Client: My target is a putative DNA packaging protein of the phage QLRG family, from Bacillota, possibly a single domain: MILTLVEAKKYLKGDESDTSEDLDILSLITAAEEYLKNAGCKLPEGNELAKLAIKLLVVHWHENREPIGKADKLQYSLSNIILQLQFCYEEETII

My starting minibinder has 65 residues: SNPSEEKIEEALDKLLDFLIKLVRDEATEEVIKEAEEAIEILKGDPKYKNAVKVMEEIIEEVKAQ

A model of the two together, with the target as the first chain:
Amino acid sequence: MILTLVEAKKYLKGDESDTSEDLDILSLITAAEEYLKNAGCKLPEGNELAKLAIKLLVVHWHENREPIGKADKLQYSLSNIILQLQFCYEEETII
Amino acid sequence: SNPSEEKIEEALDKLLDFLIKLVRDEATEEVIKEAEEAIEILKGDPKYKNAVKVMEEIIEEVKAQ
């Protein structure tokens, strides 16, 4: 998991001591990572661009349950990030 | 945290704030200016060159609209 629950909760409107949404937030983080992986992204540990993409998706879905394609500005921002994550990093290059 | 780490984290937080506000149709000229300033901080460290490139491309597109 690239983004931690603590990091994600920092950007959501909840009280950090409130754990009632923790499982739902973890599910959003998992969904964001899977979405990016299915889009062909490499998600290196500690990569701040990968974290930005995951954070954006988690915040967006936490506020809205709509598909990404209906949020035109979200889709545009993500497309640029996805291109970098597809081509500029490699997770496994060993022969 | 040390001053270099704190500056980088603040810059990354400003870039996330810009992206969130852009999605909400709330990216004002001031928000864009703050994102540009955050990019300048990250440019000081080649570790973030790919993030800088992406954010500059997004900002240029936003400004072109």

Where does it sit?

Consultant: Its first and third helices cover a mostly helical site, where the target's hydrophobic L49, L52, L56 and I81 lie among charged and polar residues. All structures and binding effects here are computational predictions, not measurements.

Client: Edited positions are the binder's, and the residues they touch are the target's. The first step is L to F at position 22, against K73, and V to A at position 54, against L49, N80, I81 and Q84. How does predicted affinity compare with the start?

Consultant: It outperforms the start and becomes the current lead. F22 keeps K73, A54 loses only N80, and the binder's N50 and K53 gain contact with Q84. Alanine may let helix 3 settle closer, though neither edit is isolated.

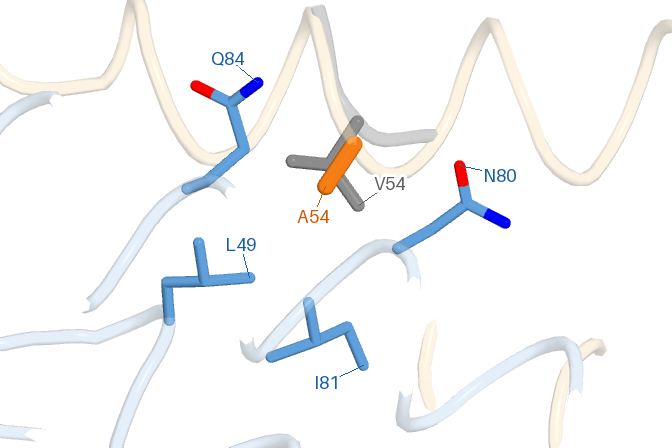
V to A at position 54 near L49 and I81, with the old side chain gray, the new orange and target residues blue. Throughout, dashed lines are the polar contacts of just the one model drawn; some don't hold up in repeat predictions, and the text doesn't count them.

Client: Next come L to E at position 16, touching Y11, L52, K55 and L56; F to S at 22, on K73; N to A at 50, hydrogen-bonded to Q84; and E to T at 57, grazing Y76 and N80. Would these improve the binder?

Consultant: Probably not; predicted binding is worse. E16 pairs with K55 but loses L56, S22 scarcely reaches K73, and A50 gives up the hydrogen bond. These losses may outweigh new packing by A50 and T57.

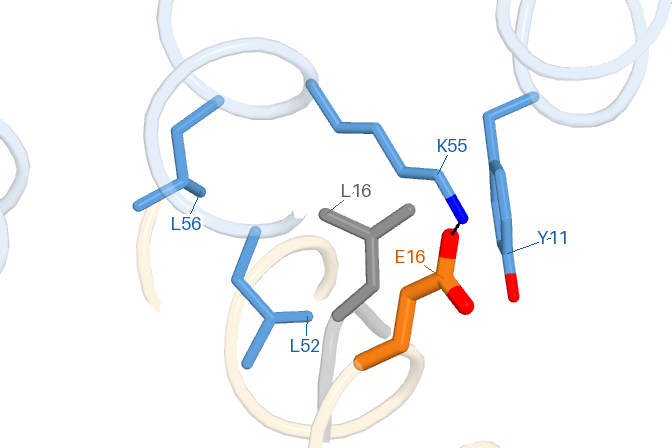
L to E at position 16, near Y11, L52, K55 and L56.

Client: Is binding lower or higher after E to W at position 9, paired with K10; L to N at 19, on L56; R to K at 24, paired with E63; and N to Y at 50, bonded to Q84?

Consultant: Far lower, in the prediction. W9 loses its salt bridge, K24 keeps its own, and Y50 packs without the hydrogen bond. N19 bonds to S77, but its polar amide probably suits L56 poorly.

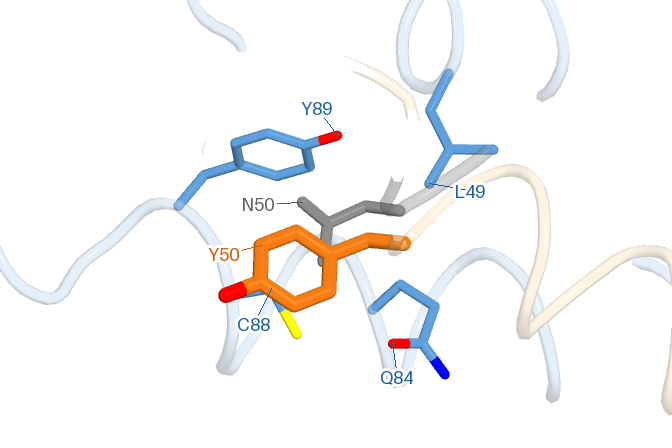
N to Y at position 50, near Q84, C88 and Y89.

Client: Will the target be bound less tightly after L to N at position 19, on L56, and R to E at 24, paired with E63?

Consultant: Yes, less tightly, as modelled. N19 again bonds to S77, while E24 loses E63, whose charge it now shares. Either edit could be responsible.

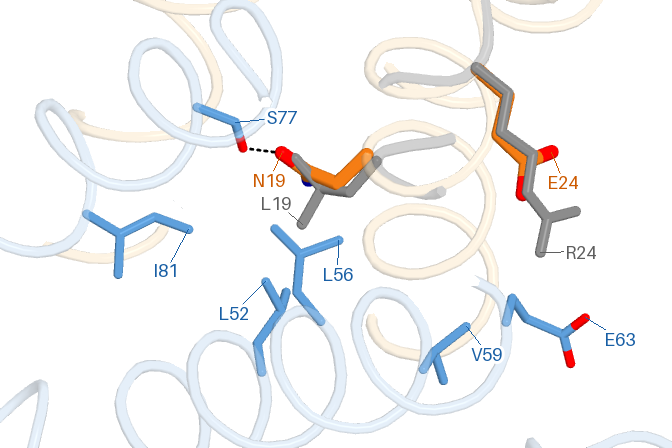
L to N at position 19 and R to E at 24, near L56, E63 and S77.

Client: Take L to M at position 16, amid Y11, L52, K55 and L56; F to I at 22, on K73; R to P at 24, paired with E63; and A to L at 51, on L49. Is affinity enhanced?

Consultant: No, it is predicted to be comparable, so the current lead stays. M16 preserves those contacts, I22 only brushes K73, and P24 loses E63. L51 adds E48 and L52, perhaps compensating.

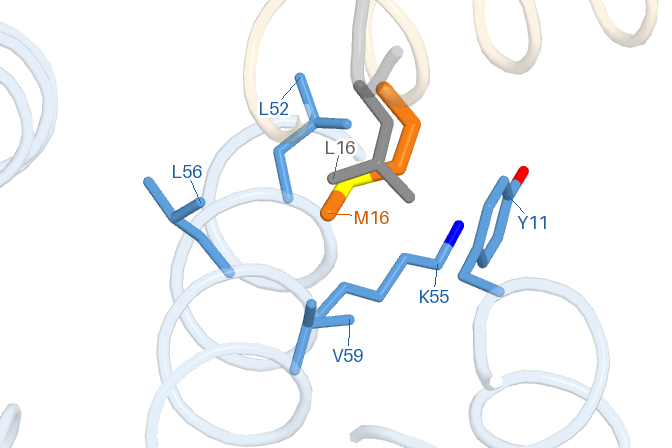
L to M at position 16, near Y11, L52 and L56.

Client: How does affinity compare after L to E at position 12, resting on E48, and L to K at 19, on L56?

Consultant: It is predicted to fall far short, with no reliable bound arrangement. Plausibly, E48 repels the glutamate, and lysine's charge is costly beside L56.

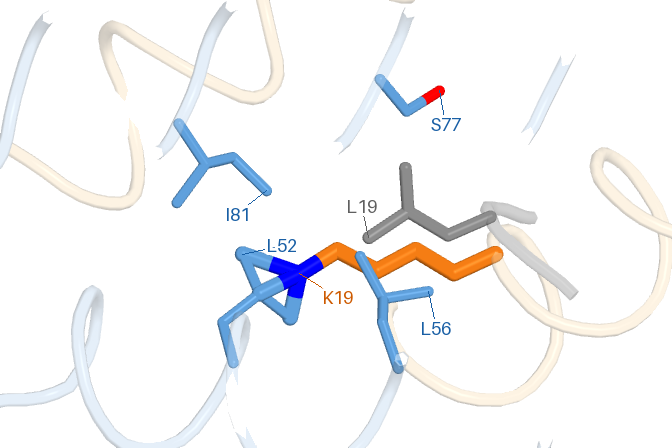
L to K at position 19, near L52, L56 and I81.

Client: Consider D to E at position 13, bonded to K10 and Y11; L to R at 19, on L56; F to E at 22, on K73; and I to T at 58, against S77 and N80. Would these help?

Consultant: Probably not; modelled binding is far worse, and the binder's placement is uncertain. Replacing three hydrophobic side chains with charged or polar ones likely undermines packing.

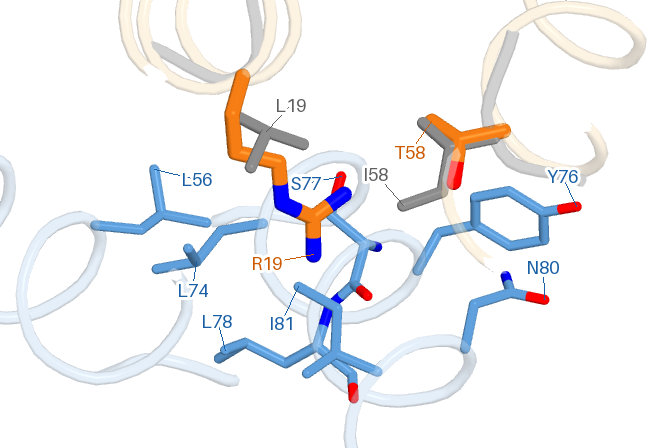
L to R at position 19 and I to T at 58, laid onto the earlier design's pose near L56, S77 and N80.

Client: Is binding lower or higher after L to Y at position 19, on L56; E to Q at 57, skimming Y76 and N80; I to Q at 58, against S77 and N80; and E to Y at 61, on Y76?

Consultant: Lower, as computed. Y19 adds L52, S77 and I81, and Q58 bonds to S77, yet the binder's E9, D13 and L16 each lose a contact. The ring at 19 may nudge helix 1 aside.

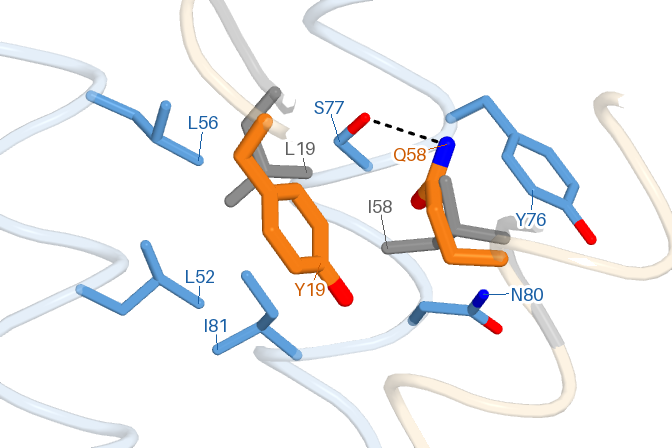
L to Y at position 19 and I to Q at 58, near L56, Y76 and S77.

Client: Will binding loosen after L to I at position 12, on E48, and L to E at 16, amid Y11, L52, K55 and L56?

Consultant: Yes, it is expected to. I12 keeps E48. E16 again trades L56 for a salt bridge with K55, here also lying near the negative E48. That bridge seems a poor substitute for hydrophobic packing.

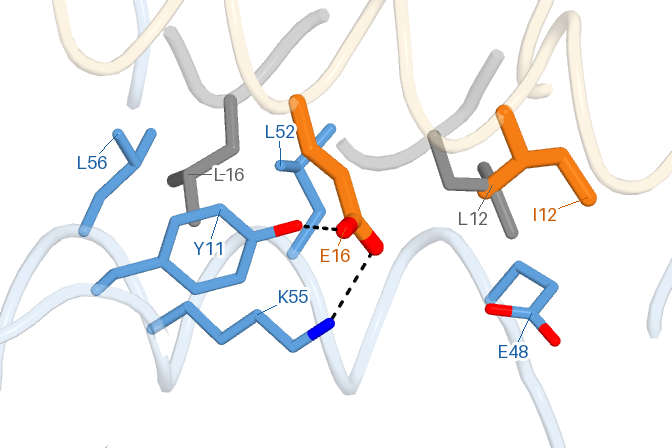
L to E at position 16 and L to I at 12, near E48, K55 and L56.

Client: Do F to P at position 22, on K73, and E to T at 61, on Y76, enhance affinity?

Consultant: No, predicted affinity is greatly diminished, and no dependable complex emerges. Proline lacks a backbone hydrogen-bond donor and may disrupt helix 1, though threonine could contribute.

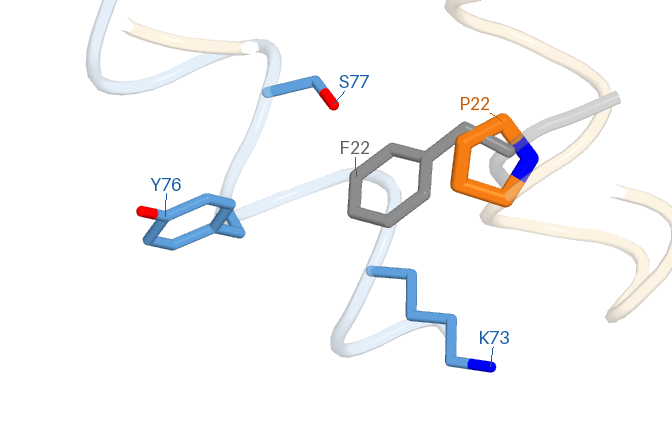
F to P at position 22, near K73, Y76 and S77.

Client: How does affinity compare after L to M at position 16, amid Y11, L52, K55 and L56, and E to F at 61, on Y76?

Consultant: This variant is predicted to outperform the current lead and replaces it. Both residues keep their partners, while the binder's I20 gains Y11 and its V23 gains L56, although its E9 loses K10. Flexible methionine and aromatic packing against Y76 may both help.

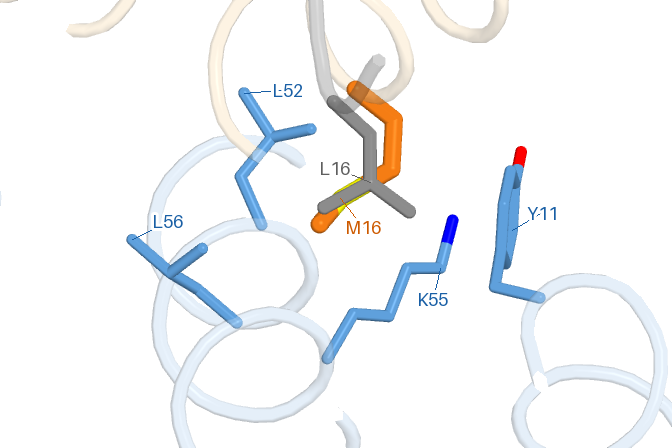
L to M at position 16, near Y11, L52, K55 and L56.

Client: Would I to V at position 8, without steady contact, and A to I at 51, on L49, make the binder better?

Consultant: Probably not; computed binding looks unchanged, so neither is kept. I51 adds E48, but packing lost elsewhere may cancel that.

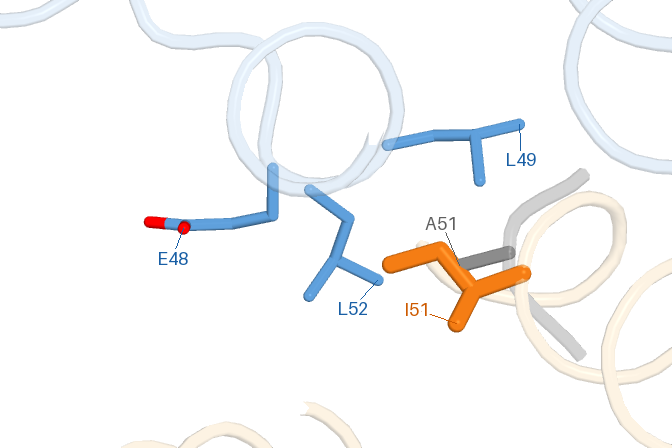
A to I at position 51, near E48, L49 and L52.

Client: Is binding lower or higher after N to H at position 50, lightly touching L49, Q84 and Y89, and A to I at 51, on L49?

Consultant: Neither; the prediction is essentially the same, and the current lead stands. H50 hydrogen-bonds to Q84 and lies against C88 and Y89, but the previous step's packing losses recur, possibly because I51 is bulky.

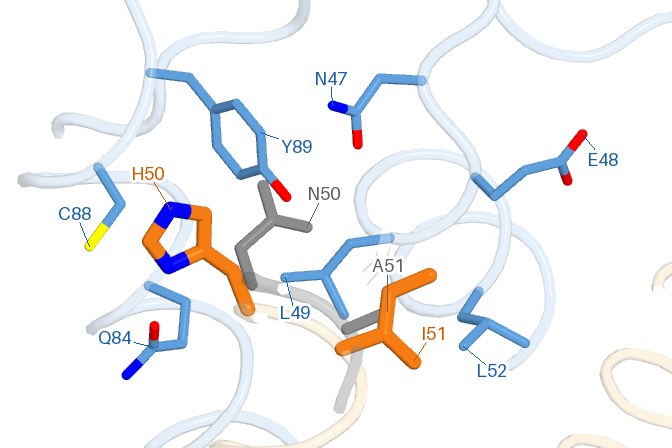
N to H at position 50 and A to I at 51, near L49, Q84 and Y89.

Client: Now take V to A at position 23, against L56 and L74; N to H at 50, grazing L49, Q84 and Y89; K to N at 53, on Q84; and E to N at 57, skimming Y76 and N80. Will the target be held less tightly?

Consultant: No, more tightly, as modelled, and all four carry forward. H50 again engages Q84, C88 and Y89, A23 keeps only L74, and both asparagines make marginal contact. Histidine may pay off with alanine beside it at 51, but its share is not isolated.

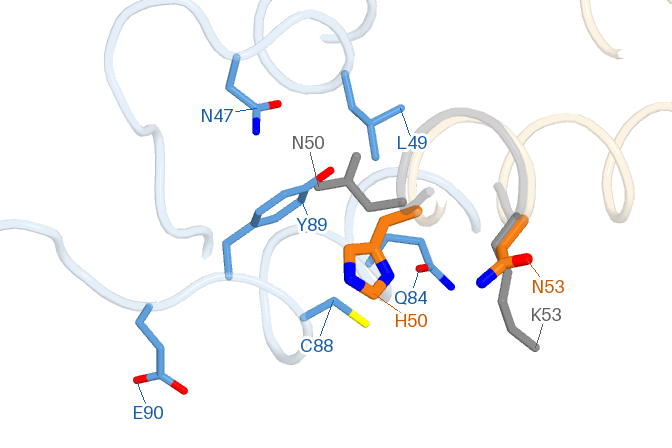
N to H at position 50 and K to N at 53, near Q84, C88 and Y89.

Client: Is affinity enhanced by L to I at position 12, on E48; A to D at 51, on L49; I to E at 58, against S77 and N80; and F to K at 61, on Y76?

Consultant: No, predicted affinity drops sharply, leaving no trustworthy placement. Three new charges on helix 3's packing face are probably too costly to bury.

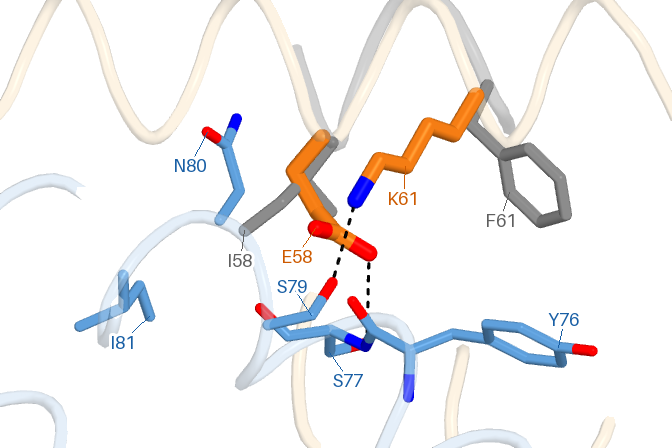
I to E at position 58 and F to K at 61, near Y76, S77 and N80.

Client: How does affinity compare after N to L at position 2, in a loop, and D to N at 17, in helix 1? Neither steadily touches the target.

Consultant: It comes out ahead in the prediction, and both edits are kept. Neither new residue makes steady contact, so the contacts do not explain the gain.

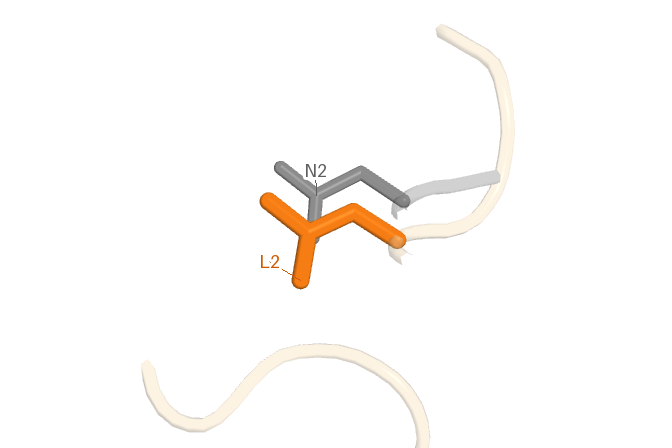
N to L at position 2, with no target residue close enough to draw.

Client: Consider M to A at position 16, amid Y11, L52, K55 and L56; A to Y at 23, on L74; A to I at 51, on L49; and E to K at 60, without steady contact. Would these help?

Consultant: Probably not; predicted binding is worse. Y23 adds hydrogen bonds to H60 and N64, and I51 reaches E48, but A16 retains only Y11. The gap left by methionine may outweigh those gains.

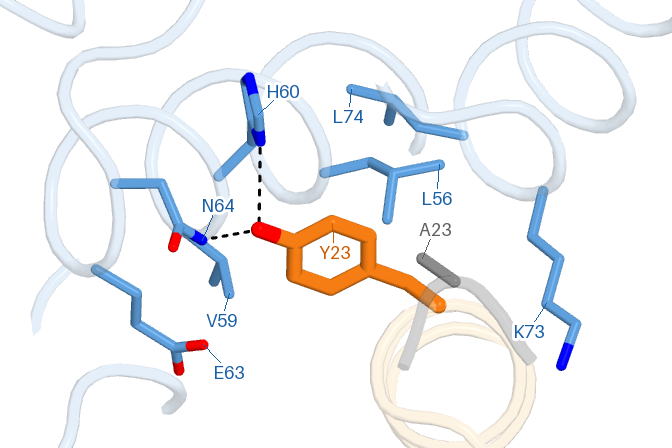
A to Y at position 23, near V59, H60, N64 and L74.

Client: Which design is best overall?

Consultant: The one combining steps 1, 11, 14 and 16, predicted to bind far better than the start, with a confidently modelled interface: SLPSEEKIEEALDKLMNFLIKFARDEATEEVIKEAEEAIEILKGDPKYKHAVNAMENIIEFVKAQ

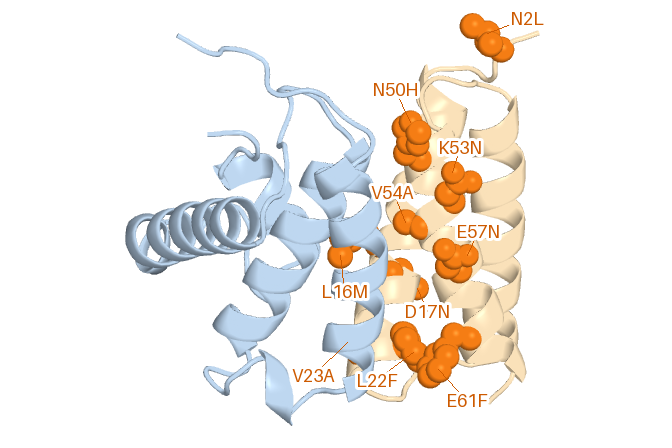
The final complex, with the target pale blue, the binder pale orange and side chains that differ from the start as orange spheres.

Client: What does this target want from a binder?

Consultant: Since the edits come in groups, these are inferences. On helix 1, the predictions favor methionine or leucine at 16 and leucine at 19 over the target's L52 and L56, with phenylalanine at 22 against K73. Around them, the binder's D13, R24 and D25 pair with K10, E63 and K73.

On helix 3, they favor small alanines at 51 and 54 against L49, histidine at 50 by Q84, isoleucine at 58 against S77 and N80, and phenylalanine at 61 on Y76. Extra bulk at 51 brings no evident benefit. They disfavor polar, charged or bulky replacements at 19, glutamate or alanine at 16, proline at 22, and charging helix 3's packing face.